The target is a DUF3942 domain-containing protein from Bacillaceae.

Target sequence: MDFKREFILRTKAIYKETVTENMAYNKMCEKFESYFVDLKESLKKEIEVSNGEFDIMIDKNNVIEVLLNQRELQIVIEDTEVVVTIKYFDELQNEQVESKIDIIEYDSGAYKSQVFQSPITRNIIDNYLAIAFRDDLEKTFESYSE

Starting minibinder sequence: NDLSEEQLEFIVYALSQMVRSRGPINPEAVIKIFPLTVDNVERIKEIVEKYRPDDEELKALVERILEKARERESQ

All structures and binding effects here are computed, and experiments might show something different.

## Step 1: S21->D and N26->A

The starting binder is the first template. Its S21 rests against target F116, while its loop residue N26 hydrogen-bonds to the backbone of target Q114 and V115 and touches Q117.

The predicted verdict on binding is much worse, and the template stays. The variant has no reliable placement on the target. A charge beside an aromatic ring may be costly, as may losing the asparagine side chain.

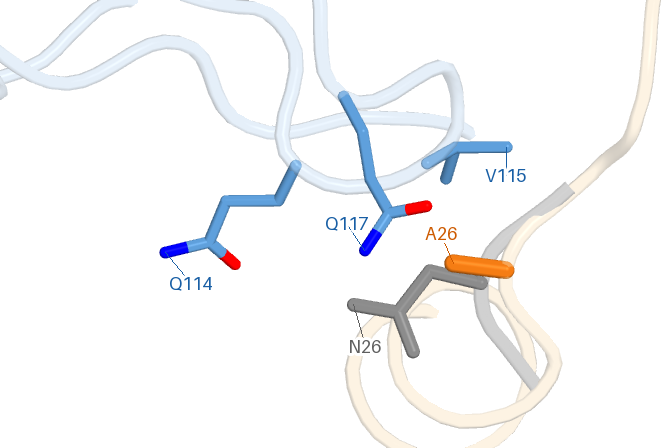
N26->A overlaid on the earlier pose, with the old side chain gray, the new one orange, and target Q114, V115 and Q117 blue. Each close-up shows one of several predicted models, with close polar atoms joined by dashes; a bond that most other predictions lack is treated as absent in the text.

## Step 2: Q17->E and G23->L

In the binder's first helix, Q17 touches target I131 and hydrogen-bonds to R134 and, through its backbone, N127. Binder G23, in the following loop, has no lasting contact.

In the model, these replacements seem to help binding, and the variant becomes the template. E17 forms a salt bridge with target R134 and also meets A130, while L23 reaches target F116 and I124. Charge pairing, extra hydrophobic burial or both could account for the gain.

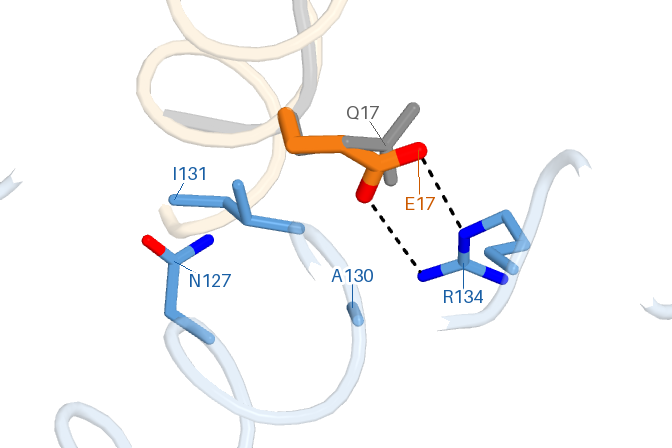
Q17->E beside target N127, A130, I131 and R134.

## Step 3: E6->S, Y13->N and Y51->E

Binder E6 lies against the similarly charged target D90 and hydrogen-bonds to the E91 backbone. Binder Y13 touches target I131 and bonds to the backbone of A130, R134 and D135. Y51, in the binder's third helix, makes no steady contact.

Toward the target, the combination is predicted to be favorable, and all three replacements enter the template. S6 settles against target L92, N13 only grazes target I131 and D135, and E51 stays free. Relief of repulsion at D90 may outweigh the lost hydrogen bonds, though no replacement is tested alone.

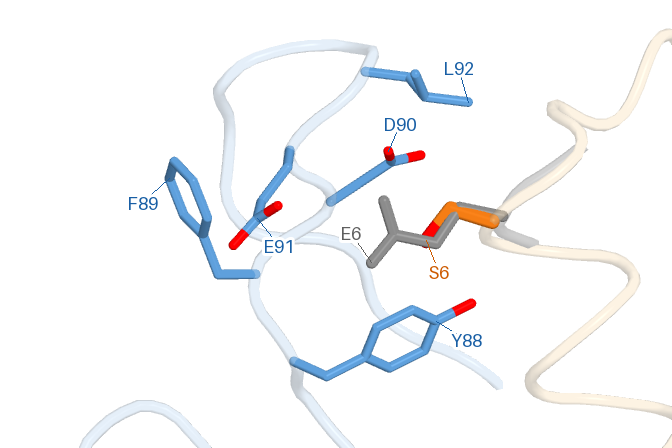
E6->S near target D90, E91 and L92.

## Step 4: Q7->I, N13->M and M18->D

Along the binder's first helix, Q7 brushes target Y88, D90, Q93 and V97, and N13 brushes target I131 and D135. Binder M18 nestles among target V115, F116 and I131.

Built from the template, this variant is predicted to be by far the weaker binder and is dropped. No dependable complex emerges. The likeliest cause is D18, which would bring a carboxylate into a hydrophobic patch.

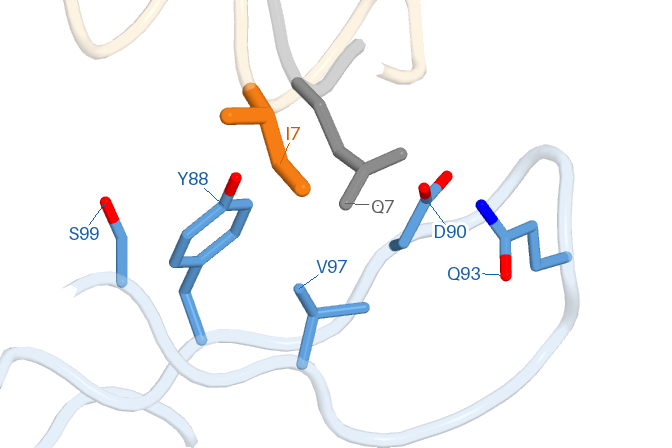
Q7->I overlaid on the earlier pose, near target Y88, D90, Q93 and V97.

## Step 5: A14->I and I33->Q

Binder A14 just reaches target I131. I33, in the binder's second helix, lies along the target strand from K100 to I103.

The variant's modelled grip is looser than before, so the template stays. I14 meets target I101 and I131. Q33 bonds to the strand's backbone but leaves I101, and binder F10 loses target S99 and I101. Polar bonds may be poor compensation for hydrophobic packing, or the larger I14 may displace F10.

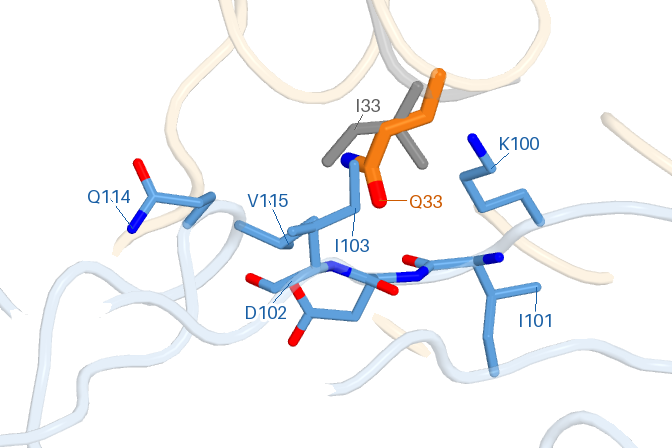
I33->Q against target K100, I101, D102 and I103.

## Step 6: E9->K, A60->S and I65->V

E9 sits in the binder's first helix, and A60 and I65 in its fourth. None has a steady partner on the target.

The computed effect on binding is neutral, and the template is kept. The new residues also stay out of contact, which probably explains why even a charge reversal is tolerated.

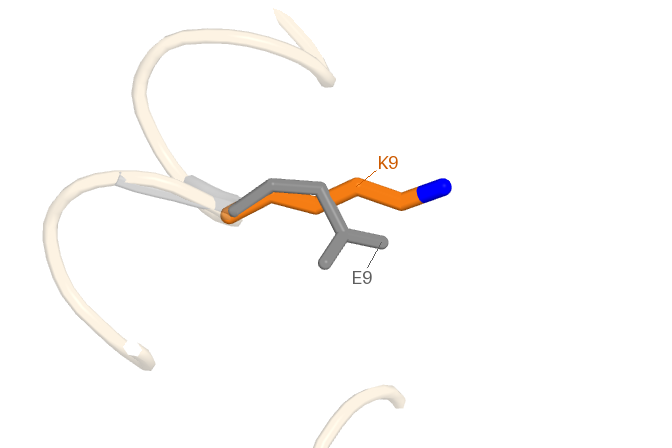
E9->K, with no target residue near enough to draw.

## Step 7: N13->E, S21->A and I33->L

Binder N13 skims target I131 and D135, binder S21 now rests on target N127, and binder I33 covers the target's K100 to I103 strand.

The predicted verdict is that binding holds steady, and the template is unchanged. E13 forms a salt bridge with target R71 but sits near the negative D135. A21 adds target F116 and a backbone bond to N123, while L33 keeps the strand except for I101. Gains and losses may cancel.

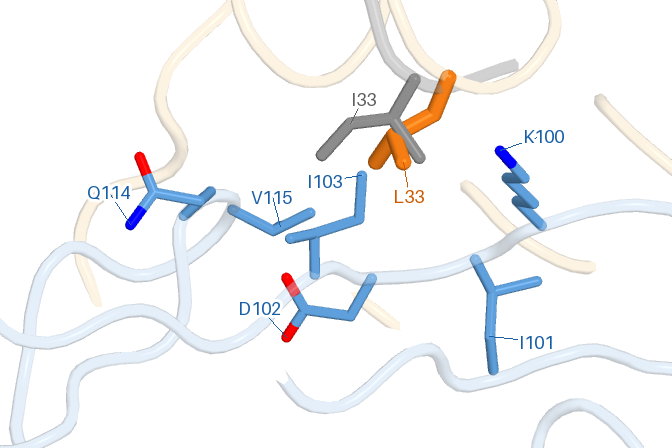
I33->L alongside target K100, I101, D102 and I103.

## Step 8: A14->L and R20->Y

In the binder's first helix, A14 lightly touches target I131, and R20 leans on target R134 despite their shared positive charge.

In the model, the pair seems to hurt binding severely and is discarded. L14 contacts target I101 and I131, binder F34 loses I101, and Y20 scarcely reaches R134. As in step 5, bulk at position 14 may disturb neighboring packing, although losing the arginine's contact could also matter.

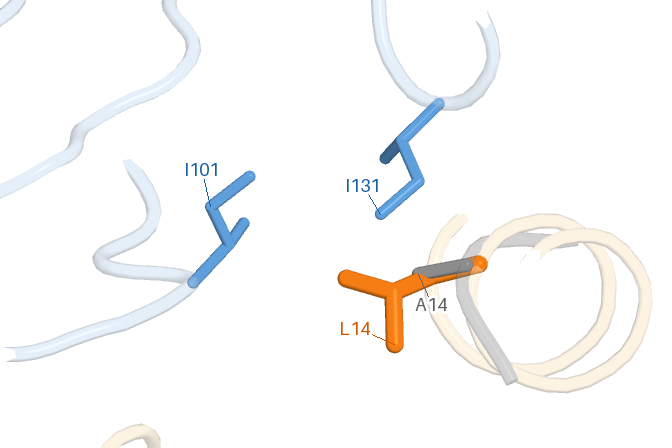
A14->L facing target I101 and I131.

## Step 9: I11->T, M18->L and I25->V

Binder I11 has no lasting contact. Binder M18 lies against target V115, F116 and I131, and the binder's loop residue I25 grazes V115 and F116.

Toward the target, essentially no effect is predicted, and the template stands. L18 keeps V115 and F116 but loses I131, while T11 and V25 behave like their predecessors. Position 18 apparently accepts another hydrophobic side chain of similar size.

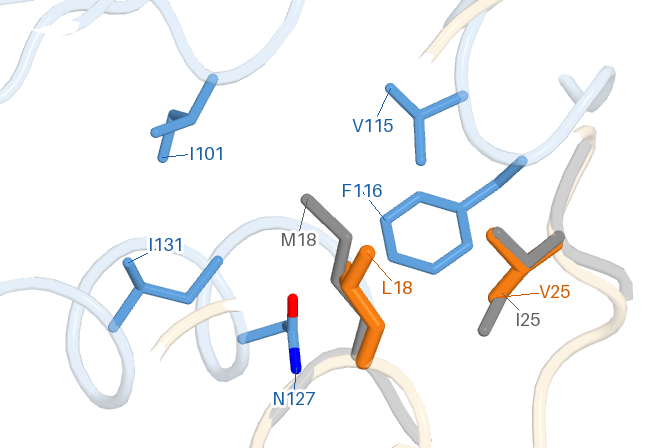
M18->L and I25->V near target V115, F116 and I131.

## Step 10: E5->R, S6->G and N26->Y

Binder E5 and S6 both touch target L92, E5 only faintly. Binder N26 pairs backbone to backbone with target V115 and contacts Q117.

This variant of the template is predicted to bind neither more strongly nor more weakly, and is not adopted. R5 rests on L92, while G6 makes only glancing contacts. Y26 adds packing on target V115 and F116 and retains the backbone bond, which may be what matters most here.

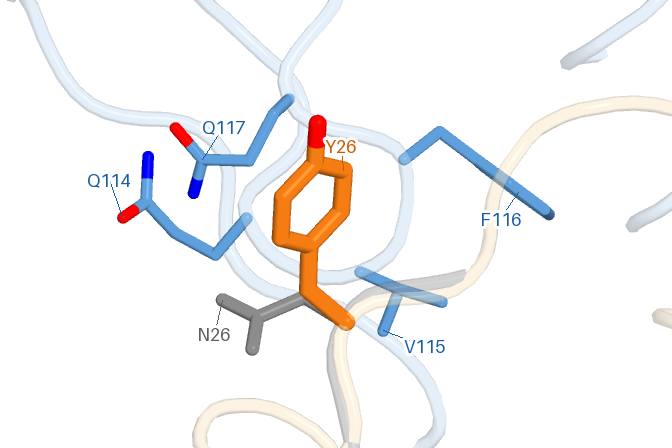
N26->Y beside target Q114, V115, F116 and Q117.

## Step 11: E5->L and F10->L

Binder E5 brushes target L92. Further along the same helix, F10 is surrounded by target I86, Y88, S99, I101 and I131.

The variant's predicted grip is looser than before, and the template remains. L5 has no steady contact, and L10 gains target V97 but loses I101 and I131. Leucine is probably too small to span the target's strands and helix as the phenyl ring does.

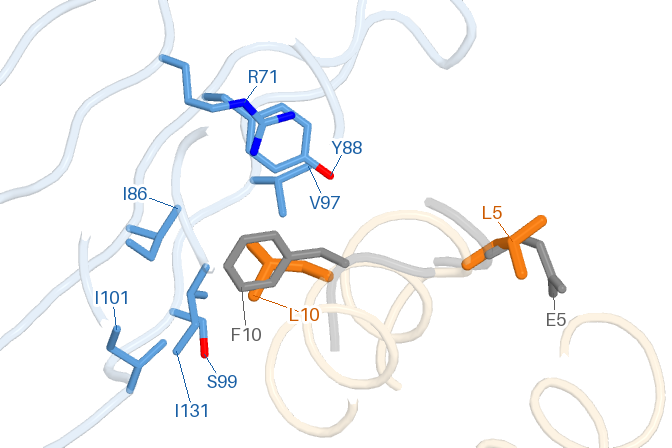
F10->L and E5->L, with target I86, Y88, V97, I101 and I131.

## Step 12: S6->K, A14->S and E17->R

Binder S6 touches target L92, binder A14 grazes target I131, and binder E17 holds the salt bridge with target R134.

The expected effect on binding is negative, so the variant is set aside. K6 forms a salt bridge with target E91, and S14 still grazes I131. R17 preserves the packing of E17 but brings a positive charge up to R134, a plausible source of the loss.

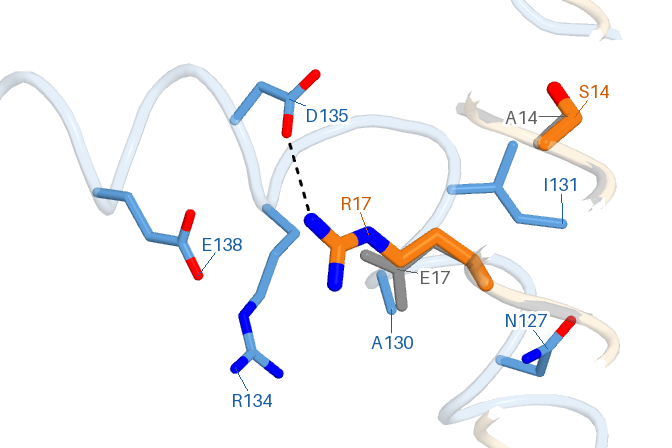
E17->R and A14->S near target N127, A130, I131 and R134.

## Step 13: S21->N and I33->Q

Binder S21 sits on target N127, and binder I33 on the target's K100 to I103 strand.

The computed verdict is that binding worsens greatly, and the template is retained. N21 hardly meets N127, Q33 again loses target I101, and binder F10 loses target I131. Both variants with Q33 fare worse, suggesting a preference for a nonpolar residue, though asparagine may also fit poorly at position 21.

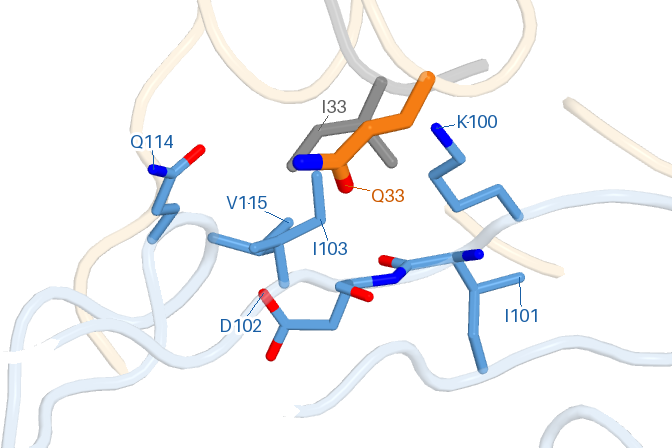
I33->Q next to target K100, I101, D102 and I103.

## Step 14: L23->F and P24->L

In the binder's loop, L23 lies on target F116 and I124, while P24 skims target V115 and F116.

These replacements seem not to matter for predicted binding and are not carried forward. F23 keeps the leucine's partners and adds target S118, and the L24 backbone bonds to target Q117. The added contacts bring no evident gain, perhaps because leucine already covers the hydrophobic patch.

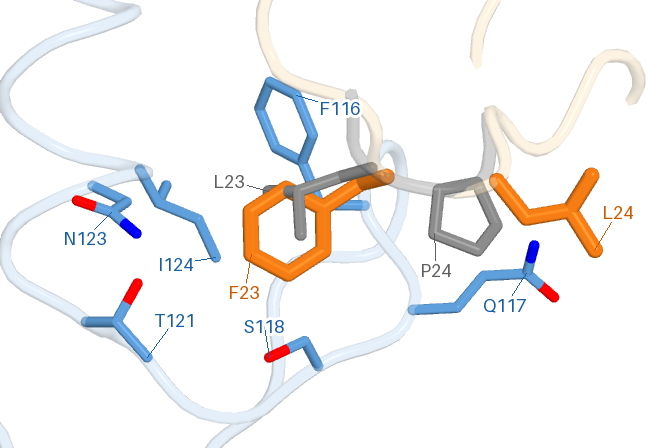
L23->F and P24->L beside target F116, Q117, S118 and I124.

## Step 15: F10->M, N26->E and V30->N

Binder F10 fills the site around target Y88, I101 and I131. Binder N26 bonds to the backbone of target V115, a residue that V30, in the binder's second helix, lightly touches.

Toward the target, this set is predicted to be highly unfavorable, and the template stays. Without a trustworthy pose, contacts cannot explain the result. Losing the aromatic ring would echo step 11, but the other replacements may contribute.

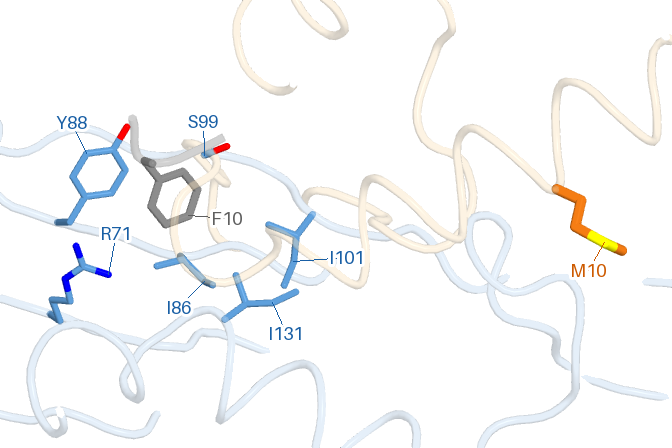
F10->M overlaid on the earlier pose, among target I86, Y88, I101 and I131.

## Step 16: F10->Y, M18->Q and A29->R

Binder F10 and M18 occupy the hydrophobic surfaces around target I131, while A29, in the binder's second helix, rests on target Q114 and V115.

Derived from the template, the variant is modelled as a far weaker binder and is dropped. Its position on the target is uncertain. Each replacement brings a polar or charged group to a largely nonpolar contact, where shedding water is probably costly.

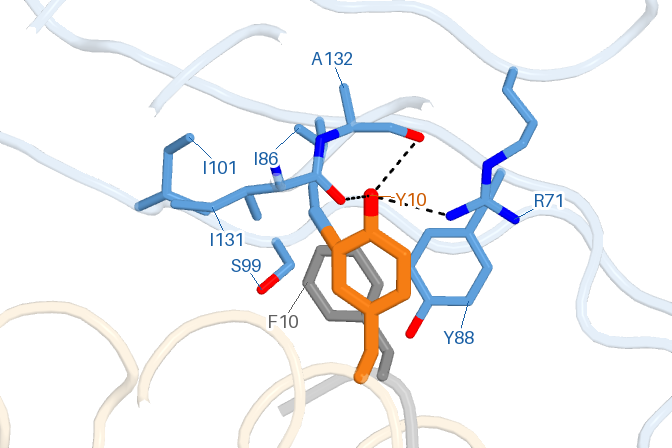
F10->Y with target R71, I86, Y88, I101 and I131.

## What the target wants

The best design overall is the template from step 3, carrying E6->S, Y13->N, Q17->E, G23->L and Y51->E. It has a confidently modelled interface and is predicted to bind better than the start.

Final sequence: NDLSESQLEFIVNALSEMVRSRLPINPEAVIKIFPLTVDNVERIKEIVEKERPDDEELKALVERILEKARERESQ

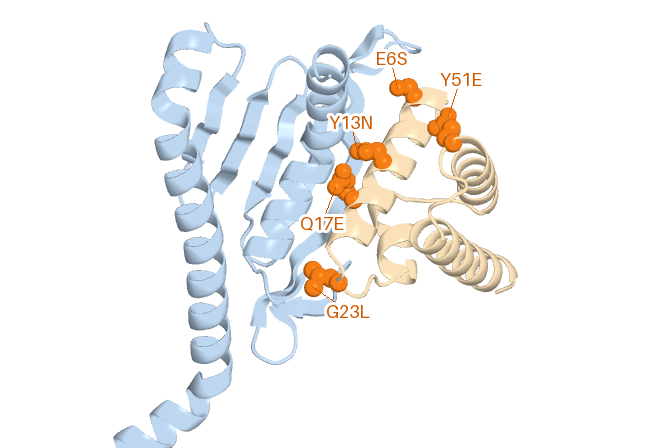
The final complex, with the target pale blue, the binder pale orange and the changed side chains as orange spheres.

Because replacements come in groups, preferences at single positions are inferences. The predictions favor a hydrophobic center on the binder: phenylalanine at 10 against target I86, Y88, I101 and I131; methionine or leucine at 18 on target V115 and F116; leucine or phenylalanine at 23 on target F116 and I124; and isoleucine or leucine at 33 along the target's K100 to I103 strand.

Around that center, they favor glutamate at binder position 17 opposite target R134, a small uncharged residue at 6 near target D90, and a backbone bond from 26 to target V115. They disfavor polar or charged replacements at 10, 18 and 33, a positive charge at 17, and larger side chains at 14 and 21.